Student: How does this 78-residue minibinder sit on its target, a DUF6950 domain-containing protein from Alphaproteobacteria?

Starting binder: DVRRAIRRGIAQARRSHRANPDAPGVVVELPAELVARTRRLAREIDPGEGWELNVQRRPMLLRAPFPNALELLRRLLR

Target: MTLSKGPALAAWLDRAVDTPRAWGRHDCTLWPADWVVACGHDDPAVDWRGRYRTALGAARLAGRAGGLQALWQGGAEAAGLSTVARPRVGDVGLLPMATRWVGPRLSGLVGAICIGGGEWAVVTQDGLWLGRASPVQAWRTAWRTR

Predicted starting complex, target first:
């Protein structure tokens, strides 16, 4: 029996709670990209996956691209994702986070997965952050598995 | 036991507030199994962006303004 998107996202969140943040493998920009791939899209992180192993490396990469928003816009477009004004459960986005629990911000933004009700999940060095936020940019994920 | 952890959370919130009354909020440690209920109550008490959770393997941390943290913890105890 194949999981629908809702249960699949729930399992994704549970796994993230149990997975330590590791820059370059499991972090605030790769985790949402991995979810996009799990939804059946092409990889939006082609231009940054495997190209950094530290917070400084991630920040430098984003800076060369003109900021994290520019990096994600290019990756999302290449992966065929459409922007959305009203995110739904399972969409991905960039949040203007300044909380003490979100690790070093890449250009003042972090990648996130929408969990409904205006709430978002973000992988941080201190665990899985959950809270309400208004994204600066969001993209629709489809569910393309059977 | 979950009720005992919630009572410790209340004490934690009060200590944090006494130590720094001008802080924008307090941090409270709660059992991770309460994530869903804590999110729902936090949203009901403050539908804006004034609260956040950080879910670690153990425990979960709630950050919220002191009056909101107390109200949430009281509702969790009922």
């Amino acid at each position: 029996m194949t999981l629908s998107k809702g249960p699949a996202l729930a399992a994704w969140l549970d796994r993230a709670v149990d997975t330590p943040r590791a820059w370059g493998r499991h972090d605030c920009t790769l985790w949402p990209a991995d979810w996009v791939v799990a939804c059946g899209h092409d990889d939006p992180a082609v231009d940054w996956r495997g190209r950094y192993r530290t917070a400084l490396g991630a920040a430098r990469l984003a800076g060369r691209a003109g900021g994290l928003q520019a990096l994600w816009q290019g990756g999302a477009e290449a992966a065929g994702l459409s922007t959305v004004a009203r995110p739904r459960v399972g969409d991905v986005g960039l949040l203007p986070m300044a909380t003490r629990w979100v690790g070093p911000r890449l250009s003042g933004l972090v990648g996130a997965i929408c969990i409904g009700g205006g709430e978002w999940a973000v992988v941080t060095q201190d665990g899985l952050w959950l809270g309400r936020a208004s994204p600066v940019q969001a993209w629709r994920t489809a569910w393309r598995t059977r | 036991d979950v009720r005992r952890a919630i009572r410790r959370g209340i004490a934690q919130a009060r200590r944090s507030h006494r130590a720094n009354p001008d802080a924008p909020g307090v941090v409270v440690e709660l059992p991770a199994e309460l994530v869903a209920r804590t999110r729902r109550l936090a949203r009901e008490i403050d539908p804006g962006e004034g609260w956040e959770l950080n879910v670690q393997r153990r425990p979960m941390l709630l950050r919220a303004p002191f009056p909101n943290a107390l109200e949430l913890l009281r509702r969790l105890l009922r």

Tutor: Every structure and effect here is computed; nothing is measured. The binder's second strand pairs with a target strand, Leu53 and Val55 making backbone hydrogen bonds to target Leu130 and Leu128. The preceding loop lies along target Arg132 to Ser134, and the following loop reaches target Asp126 and Asp18. From the second helix, Arg39 and Arg43 form salt bridges with target Glu119. Each mutant is built on, and compared with, the best design so far, the template.

Student: What happens with Arg43Glu, Glu52Pro, Leu53Phe and Arg57Tyr?

Tutor: A large predicted loss, with no reliable placement on the target. Glu43 would face target Glu119 with a like charge. Proline removes Glu52's hydrogen bond to target Trp129 and may distort the pairing strand.

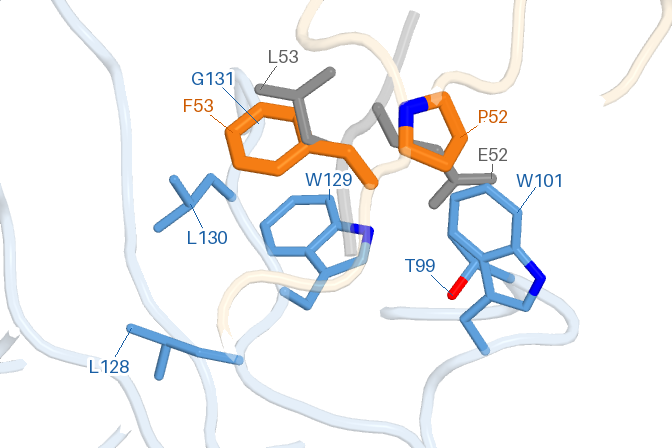
Glu52Pro and Leu53Phe overlaid on the template pose near target Trp129 and Leu130, with old side chains gray, new ones orange and target residues blue. In every panel, a dashed line is a polar contact in that particular model; the text follows the consensus of the predictions, so the two can differ.

Student: And Arg39Glu, Trp51Lys and Leu53Pro?

Tutor: The predicted loss is large, and the pose uncertain. Proline lacks the amide hydrogen used in strand pairing, so it probably suits the place opposite target Leu130 poorly. Arg39's attraction to target Glu119 would also become repulsion.

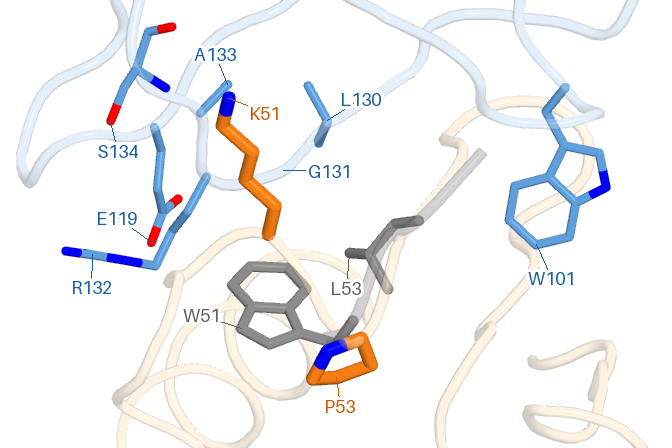
Trp51Lys and Leu53Pro overlaid on the template pose near target Glu119 and Leu130.

Student: What about Arg14Glu, Glu49Arg and Gln56Arg?

Tutor: They bring a large predicted loss. In the template, Glu49 hydrogen-bonds to target Ser134 and Gln56 to target Asp126's backbone, while Arg14 makes no lasting contact. Without a dependable new pose, the cause is unclear.

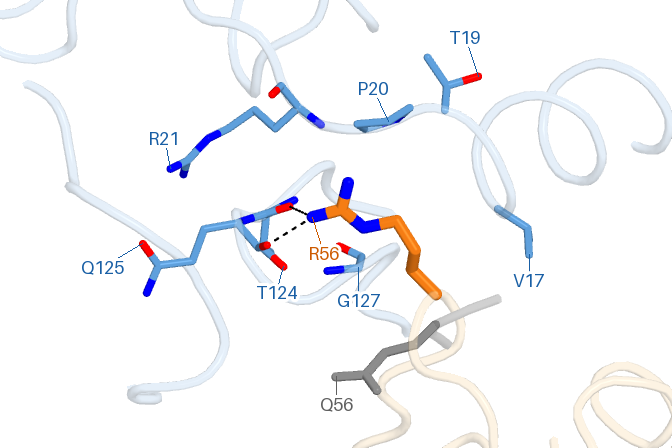
Gln56Arg near target Val17, Gln125 and Gly127.

Student: How do Val27Trp, Arg39Phe and Val55Trp fare?

Tutor: This mutant shows a large predicted loss and docks uncertainly. Val55 nestles against target Val17 and Leu130, where tryptophan may be too bulky, and Phe39 cannot form a salt bridge with target Glu119.

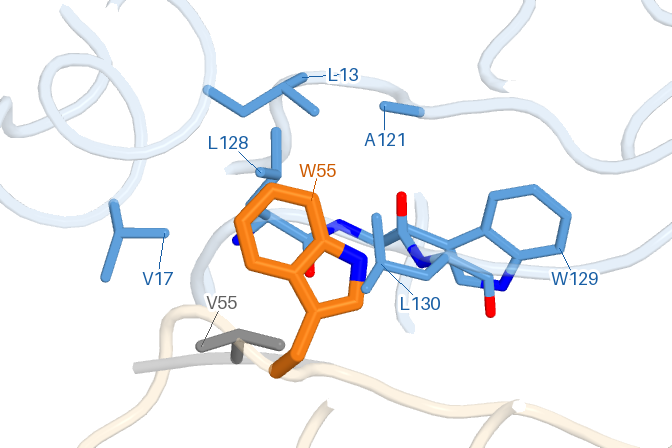
Val55Trp overlaid on the template pose near target Val17, Leu128 and Leu130.

Student: And Gly9Ala, Ala11Glu, Arg40Glu and Gln56Arg?

Tutor: A predicted gain, so all four enter the template. The contacts don't explain it: Arg56 loses glutamine's hydrogen bond to target Asp126 and only grazes the surface, while the other positions make no lasting contact before or after. Alanine might steady the first helix better than glycine, but no edit is isolated.

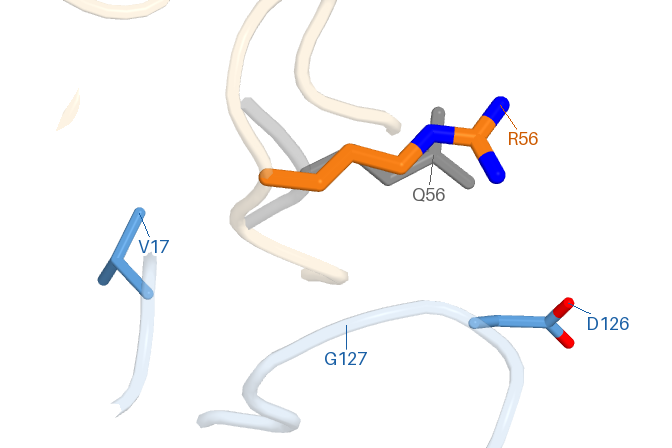
Gln56Arg near target Val17, Asp126 and Gly127.

Student: What do Trp51Gln, Leu53Ile, Val55Met and Arg63Phe do?

Tutor: They cause a large predicted loss, leaving the placement unresolved. Trp51 rests against target Glu119, Gly131 and Arg132, and Leu53 and Val55 flank target Leu130. Reshaping them together probably spoils that fit.

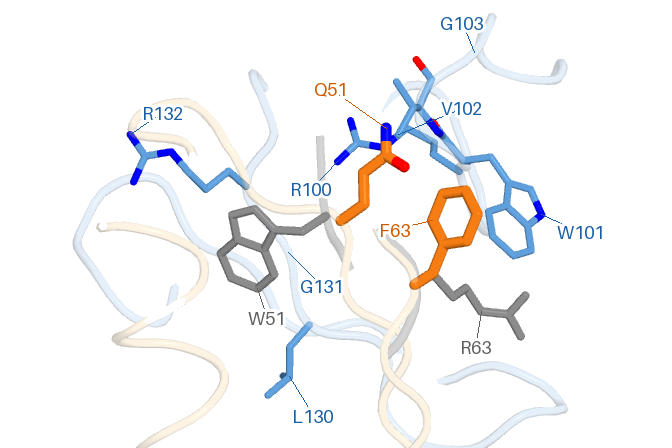
Trp51Gln and Arg63Phe overlaid on the template pose near target Trp101 and Gly131.

Student: What about Ala36Gly, Glu49Arg and Pro59Thr?

Tutor: These give a predicted gain and join the template. Arg49 gives up glutamate's salt bridge to target Arg100, but still lies along target Arg132 and Ala133 and hydrogen-bonds to Ser134. Positions 36 and 59 remain without lasting contacts. Meanwhile, binder Arg56 settles against target Asp126, adding a salt bridge and a hydrogen bond to its backbone. That may explain the gain, though no single edit can claim it.

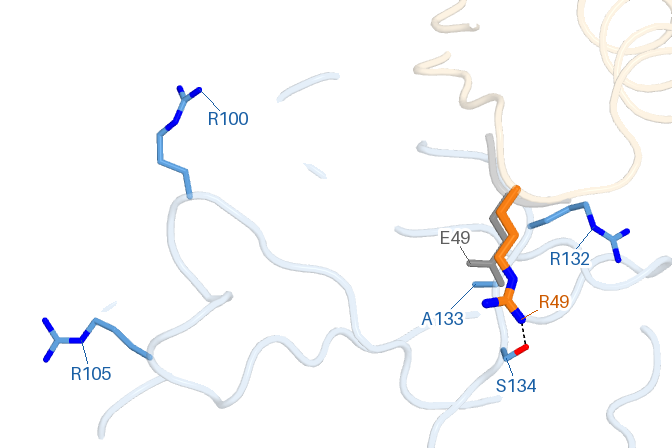
Glu49Arg near target Arg100, Arg132, Ala133 and Ser134.

Student: And Arg39Pro, Pro47Ile, Arg49Ala and Leu53Gly?

Tutor: A large loss is predicted, without a trustworthy pose. Pro39 removes the salt bridge to target Glu119 and may kink the helix, while Gly53 has no side chain to cover target Leu130.

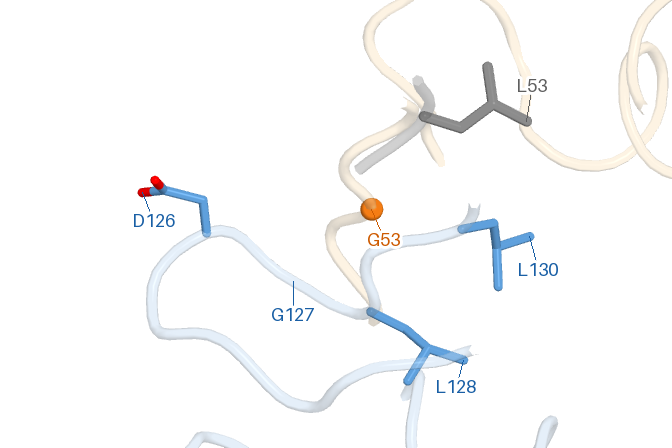
Leu53Gly overlaid on the template pose near target Leu128 and Leu130.

Student: How about Val35Ile, Arg39His, Arg43Asn and Arg57Tyr?

Tutor: The result is a large predicted loss and uncertain docking. Val35 only brushes target Leu130, so charge seems the likelier cause: the replaced arginines form salt bridges with target Glu119 and Asp18, and their replacements are largely neutral.

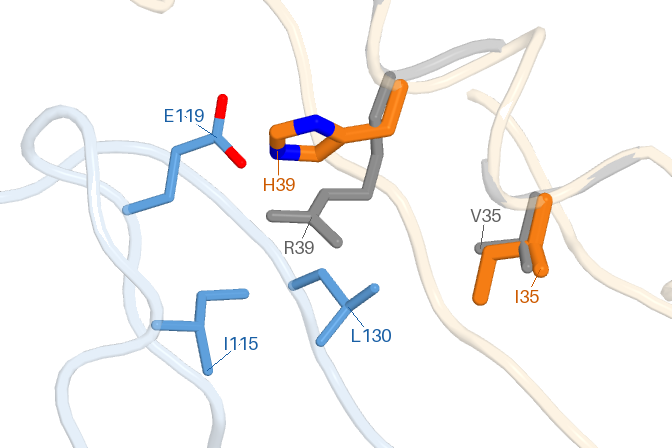
Arg39His and Val35Ile overlaid on the template pose near target Ile115, Glu119 and Leu130.

Student: What comes of Leu53Phe, Asn54Glu and Arg56Met?

Tutor: A large predicted loss, with the pose in doubt. Asn54 and Arg56 both meet target Asp126 in the template. Placing an acid there while removing the positive partner plausibly creates repulsion.

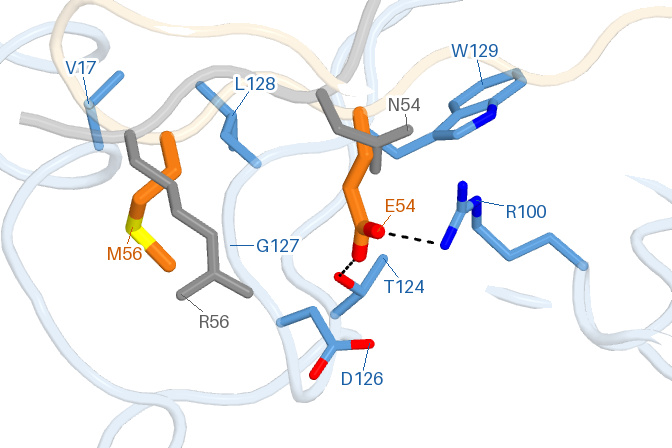
Asn54Glu and Arg56Met near target Asp126 and Trp129.

Student: And Arg49Phe, Trp51Asp, Leu53Asp and Arg56Lys?

Tutor: Together they produce a large predicted loss and no convincing complex. Lys56 keeps the charge facing target Asp126, but Asp51 would sit beside acidic target Glu119, and Asp53 against hydrophobic target Leu130. Both are probably costly.

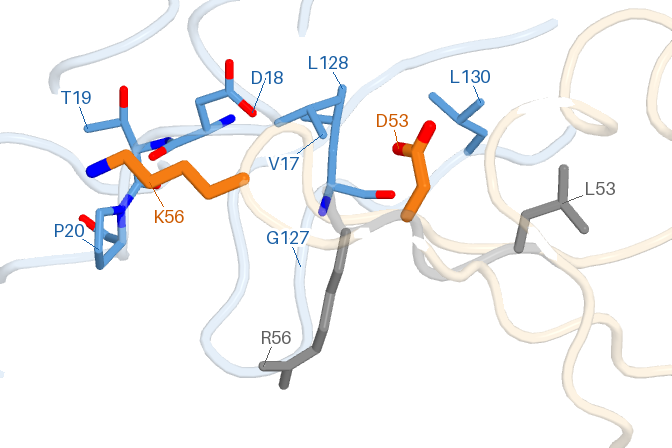
Arg56Lys and Leu53Asp overlaid on the template pose near target Val17 and Leu130.

Student: What about Arg39Glu, Pro47Glu, Glu52Met and Arg56Thr?

Tutor: The predicted loss is large, and the binder finds no clear position. These side chains cannot keep the salt bridges to target Glu119 and Asp126, and methionine is a poor substitute in Glu52's hydrogen bond to target Trp129.

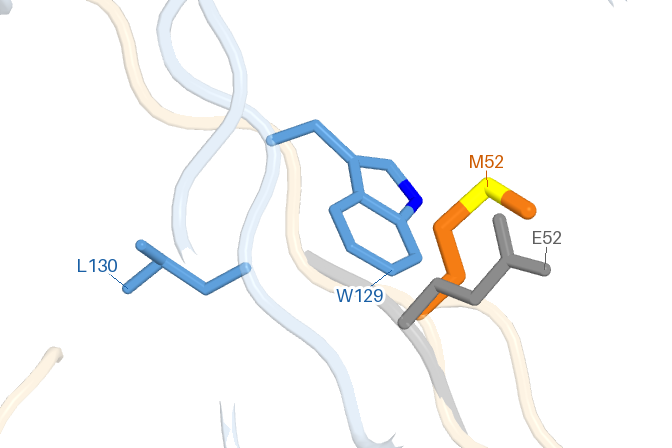
Glu52Met overlaid on the template pose near target Trp129 and Leu130.

Student: How do Val35Ile, Arg39Tyr, Arg49Glu and Glu52His fare?

Tutor: They lead to a large predicted loss, with unreliable docking. Glu49 is accommodated in earlier templates, so suspicion falls more on losing Arg39's bridge to target Glu119 or Glu52's bond to target Trp129.

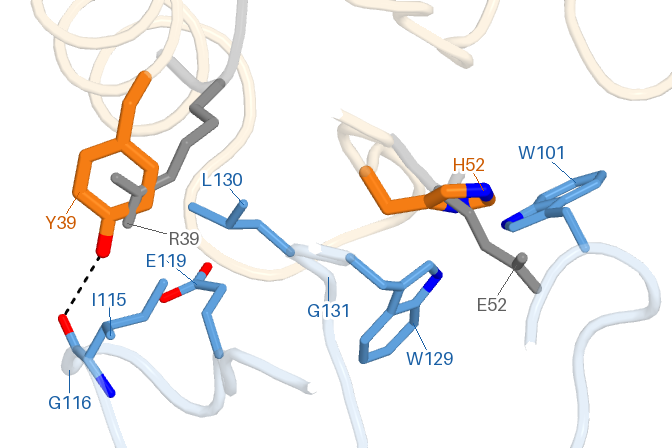
Glu52His and Arg39Tyr near target Ile115, Glu119 and Trp129.

Student: And Pro47Tyr, Asn54Trp and Val55Tyr?

Tutor: A large predicted loss, although the mutant still docks. Trp54 adds contact with target Trp129, and Tyr55 keeps the backbone bond to target Leu128. However, binder residues 47 to 49 let go of target Arg132, suggesting that proline helps shape this loop.

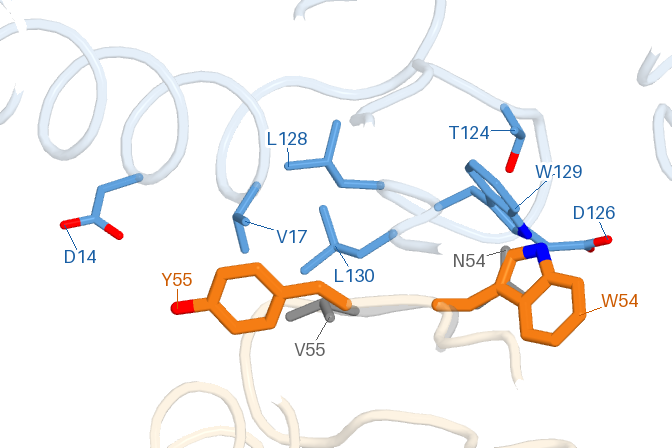
Val55Tyr and Asn54Trp near target Val17, Asp126, Leu128 and Trp129.

Student: What happens with Arg39Trp, Trp51Tyr and Asn54Tyr?

Tutor: The prediction is a large loss, with no settled pose. Trp39 cannot replace arginine's charge beside target Glu119, and the smaller Tyr51 may cover target Gly131 less well than tryptophan.

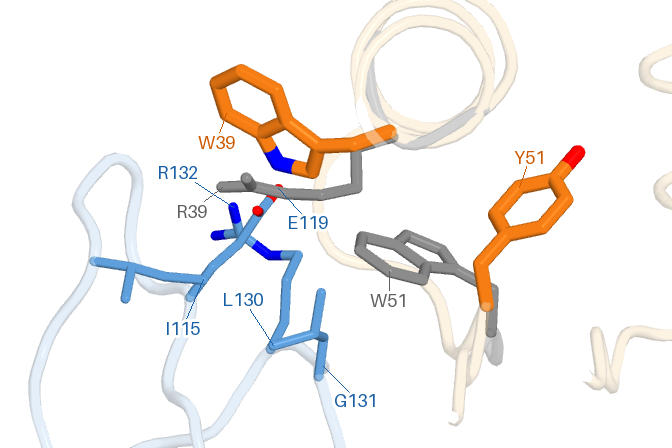
Arg39Trp and Trp51Tyr overlaid on the template pose near target Ile115, Glu119 and Gly131.

Student: And Arg39His, Arg49Leu and Glu52Asp?

Tutor: This brings a large predicted loss and a doubtful placement. His39 and Asp52 may be too short to reach target Glu119 and Trp129, and leucine's side chain cannot hydrogen-bond to target Ser134.

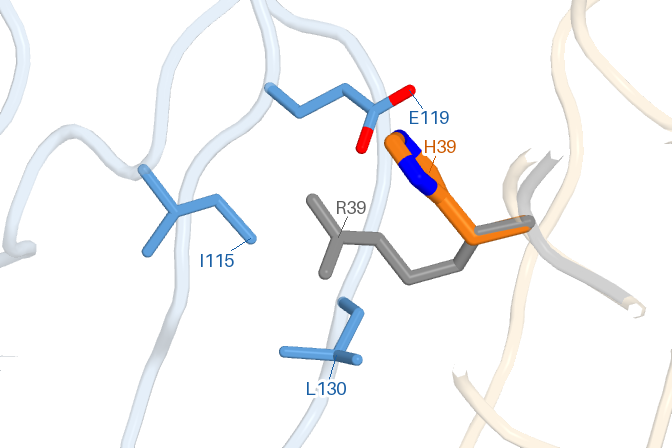
Arg39His overlaid on the template pose near target Ile115 and Glu119.

Student: What about Pro47Tyr, Glu52Asn, Asn54Arg and Val55Met?

Tutor: A large loss is predicted. Met55 preserves the strand pairing, and Arg54 leans on target Trp101 and Trp129, but Asn52 loses the hydrogen bond to Trp129. Binder residues 47 and 48 release target Arg132, and Arg56 loses its bond to target Asp126's backbone, so both loops appear looser.

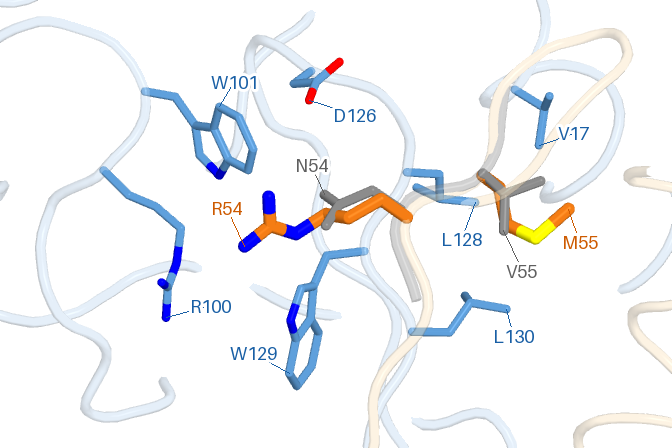
Asn54Arg and Val55Met near target Trp101, Leu128, Trp129 and Leu130.

Student: What do Leu53Met, Arg56Val and Arg57Ile do?

Tutor: They give a large predicted loss, and no dependable pose emerges. Hydrophobic side chains replace the arginines paired with target Asp126 and Asp18, probably leaving those acids without partners.

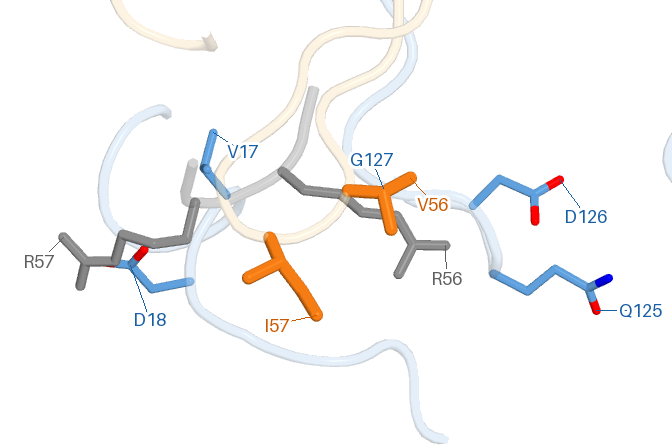
Arg56Val and Arg57Ile overlaid on the template pose near target Asp18 and Asp126.

Student: And Arg49Tyr, Val55Pro and Leu61Val?

Tutor: The predicted loss is large. Pro55 still touches target Val17 and Leu130 but cannot donate the backbone bond to Leu128. Tyr49 loses the bond to target Ser134, Gly48 releases target Arg132, and Arg56 loses its salt bridge. New bonds from Arg39 and Asn54 to the target's backbone apparently don't compensate. Position 61 makes no lasting contact either way.

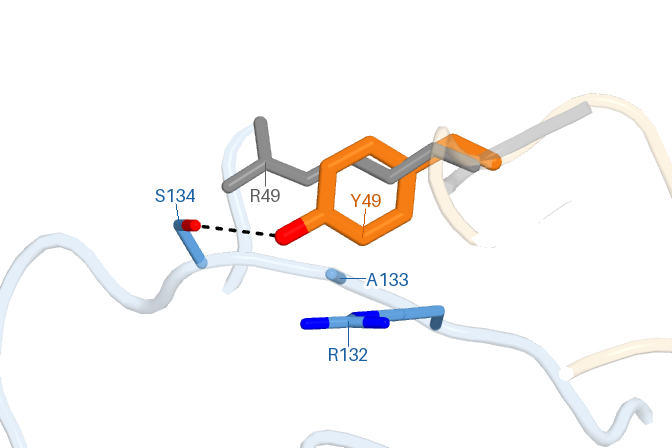
Arg49Tyr near target Arg132, Ala133 and Ser134.

Student: Which design is best overall?

Tutor: The template carrying Gly9Ala, Ala11Glu, Ala36Gly, Arg40Glu, Glu49Arg, Gln56Arg and Pro59Thr. It shows a large predicted gain over the start, with a confidently modelled interface.

Its sequence: DVRRAIRRAIEQARRSHRANPDAPGVVVELPAELVGRTRELAREIDPGRGWELNVRRRTMLLRAPFPNALELLRRLLR

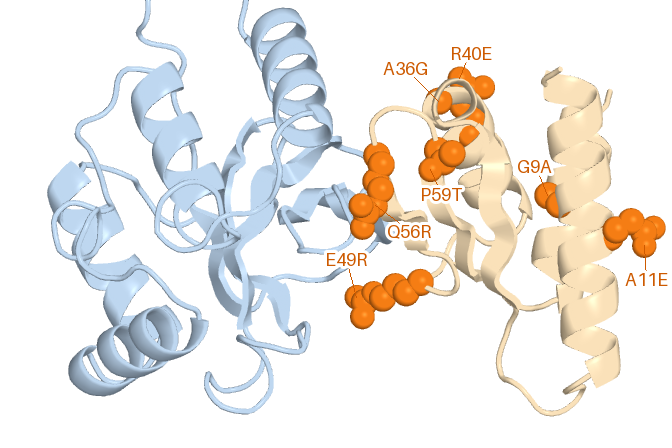
The final complex, target pale blue and binder pale orange, with side chains changed from the start as orange spheres.

Student: So what does this target want from a binder?

Tutor: The edits come in groups, so individual roles are inferred. The predictions favor a regular strand paired with target Leu128 to Leu130, with medium-sized hydrophobic side chains at binder positions 53 and 55. Alongside, they favor Trp51 over target Gly131, Glu52 reaching target Trp129, and small, neutral Asn54 beside target Asp126.

Around that strand, they favor long, positive side chains facing the target's acids: Arg39 and Arg43 for Glu119, Arg56 for Asp126, and Arg57 for Asp18. They also favor the Pro47, Gly48 and Arg49 loop lying along target Arg132 to Ser134. Context matters, since Arg49 and Arg56 also appear together in a mutant with a large predicted loss.

They disfavor proline or glycine in the pairing strand, acids facing the target's acids or its Leu130, and trading the salt-bridging arginines for neutral or aromatic side chains.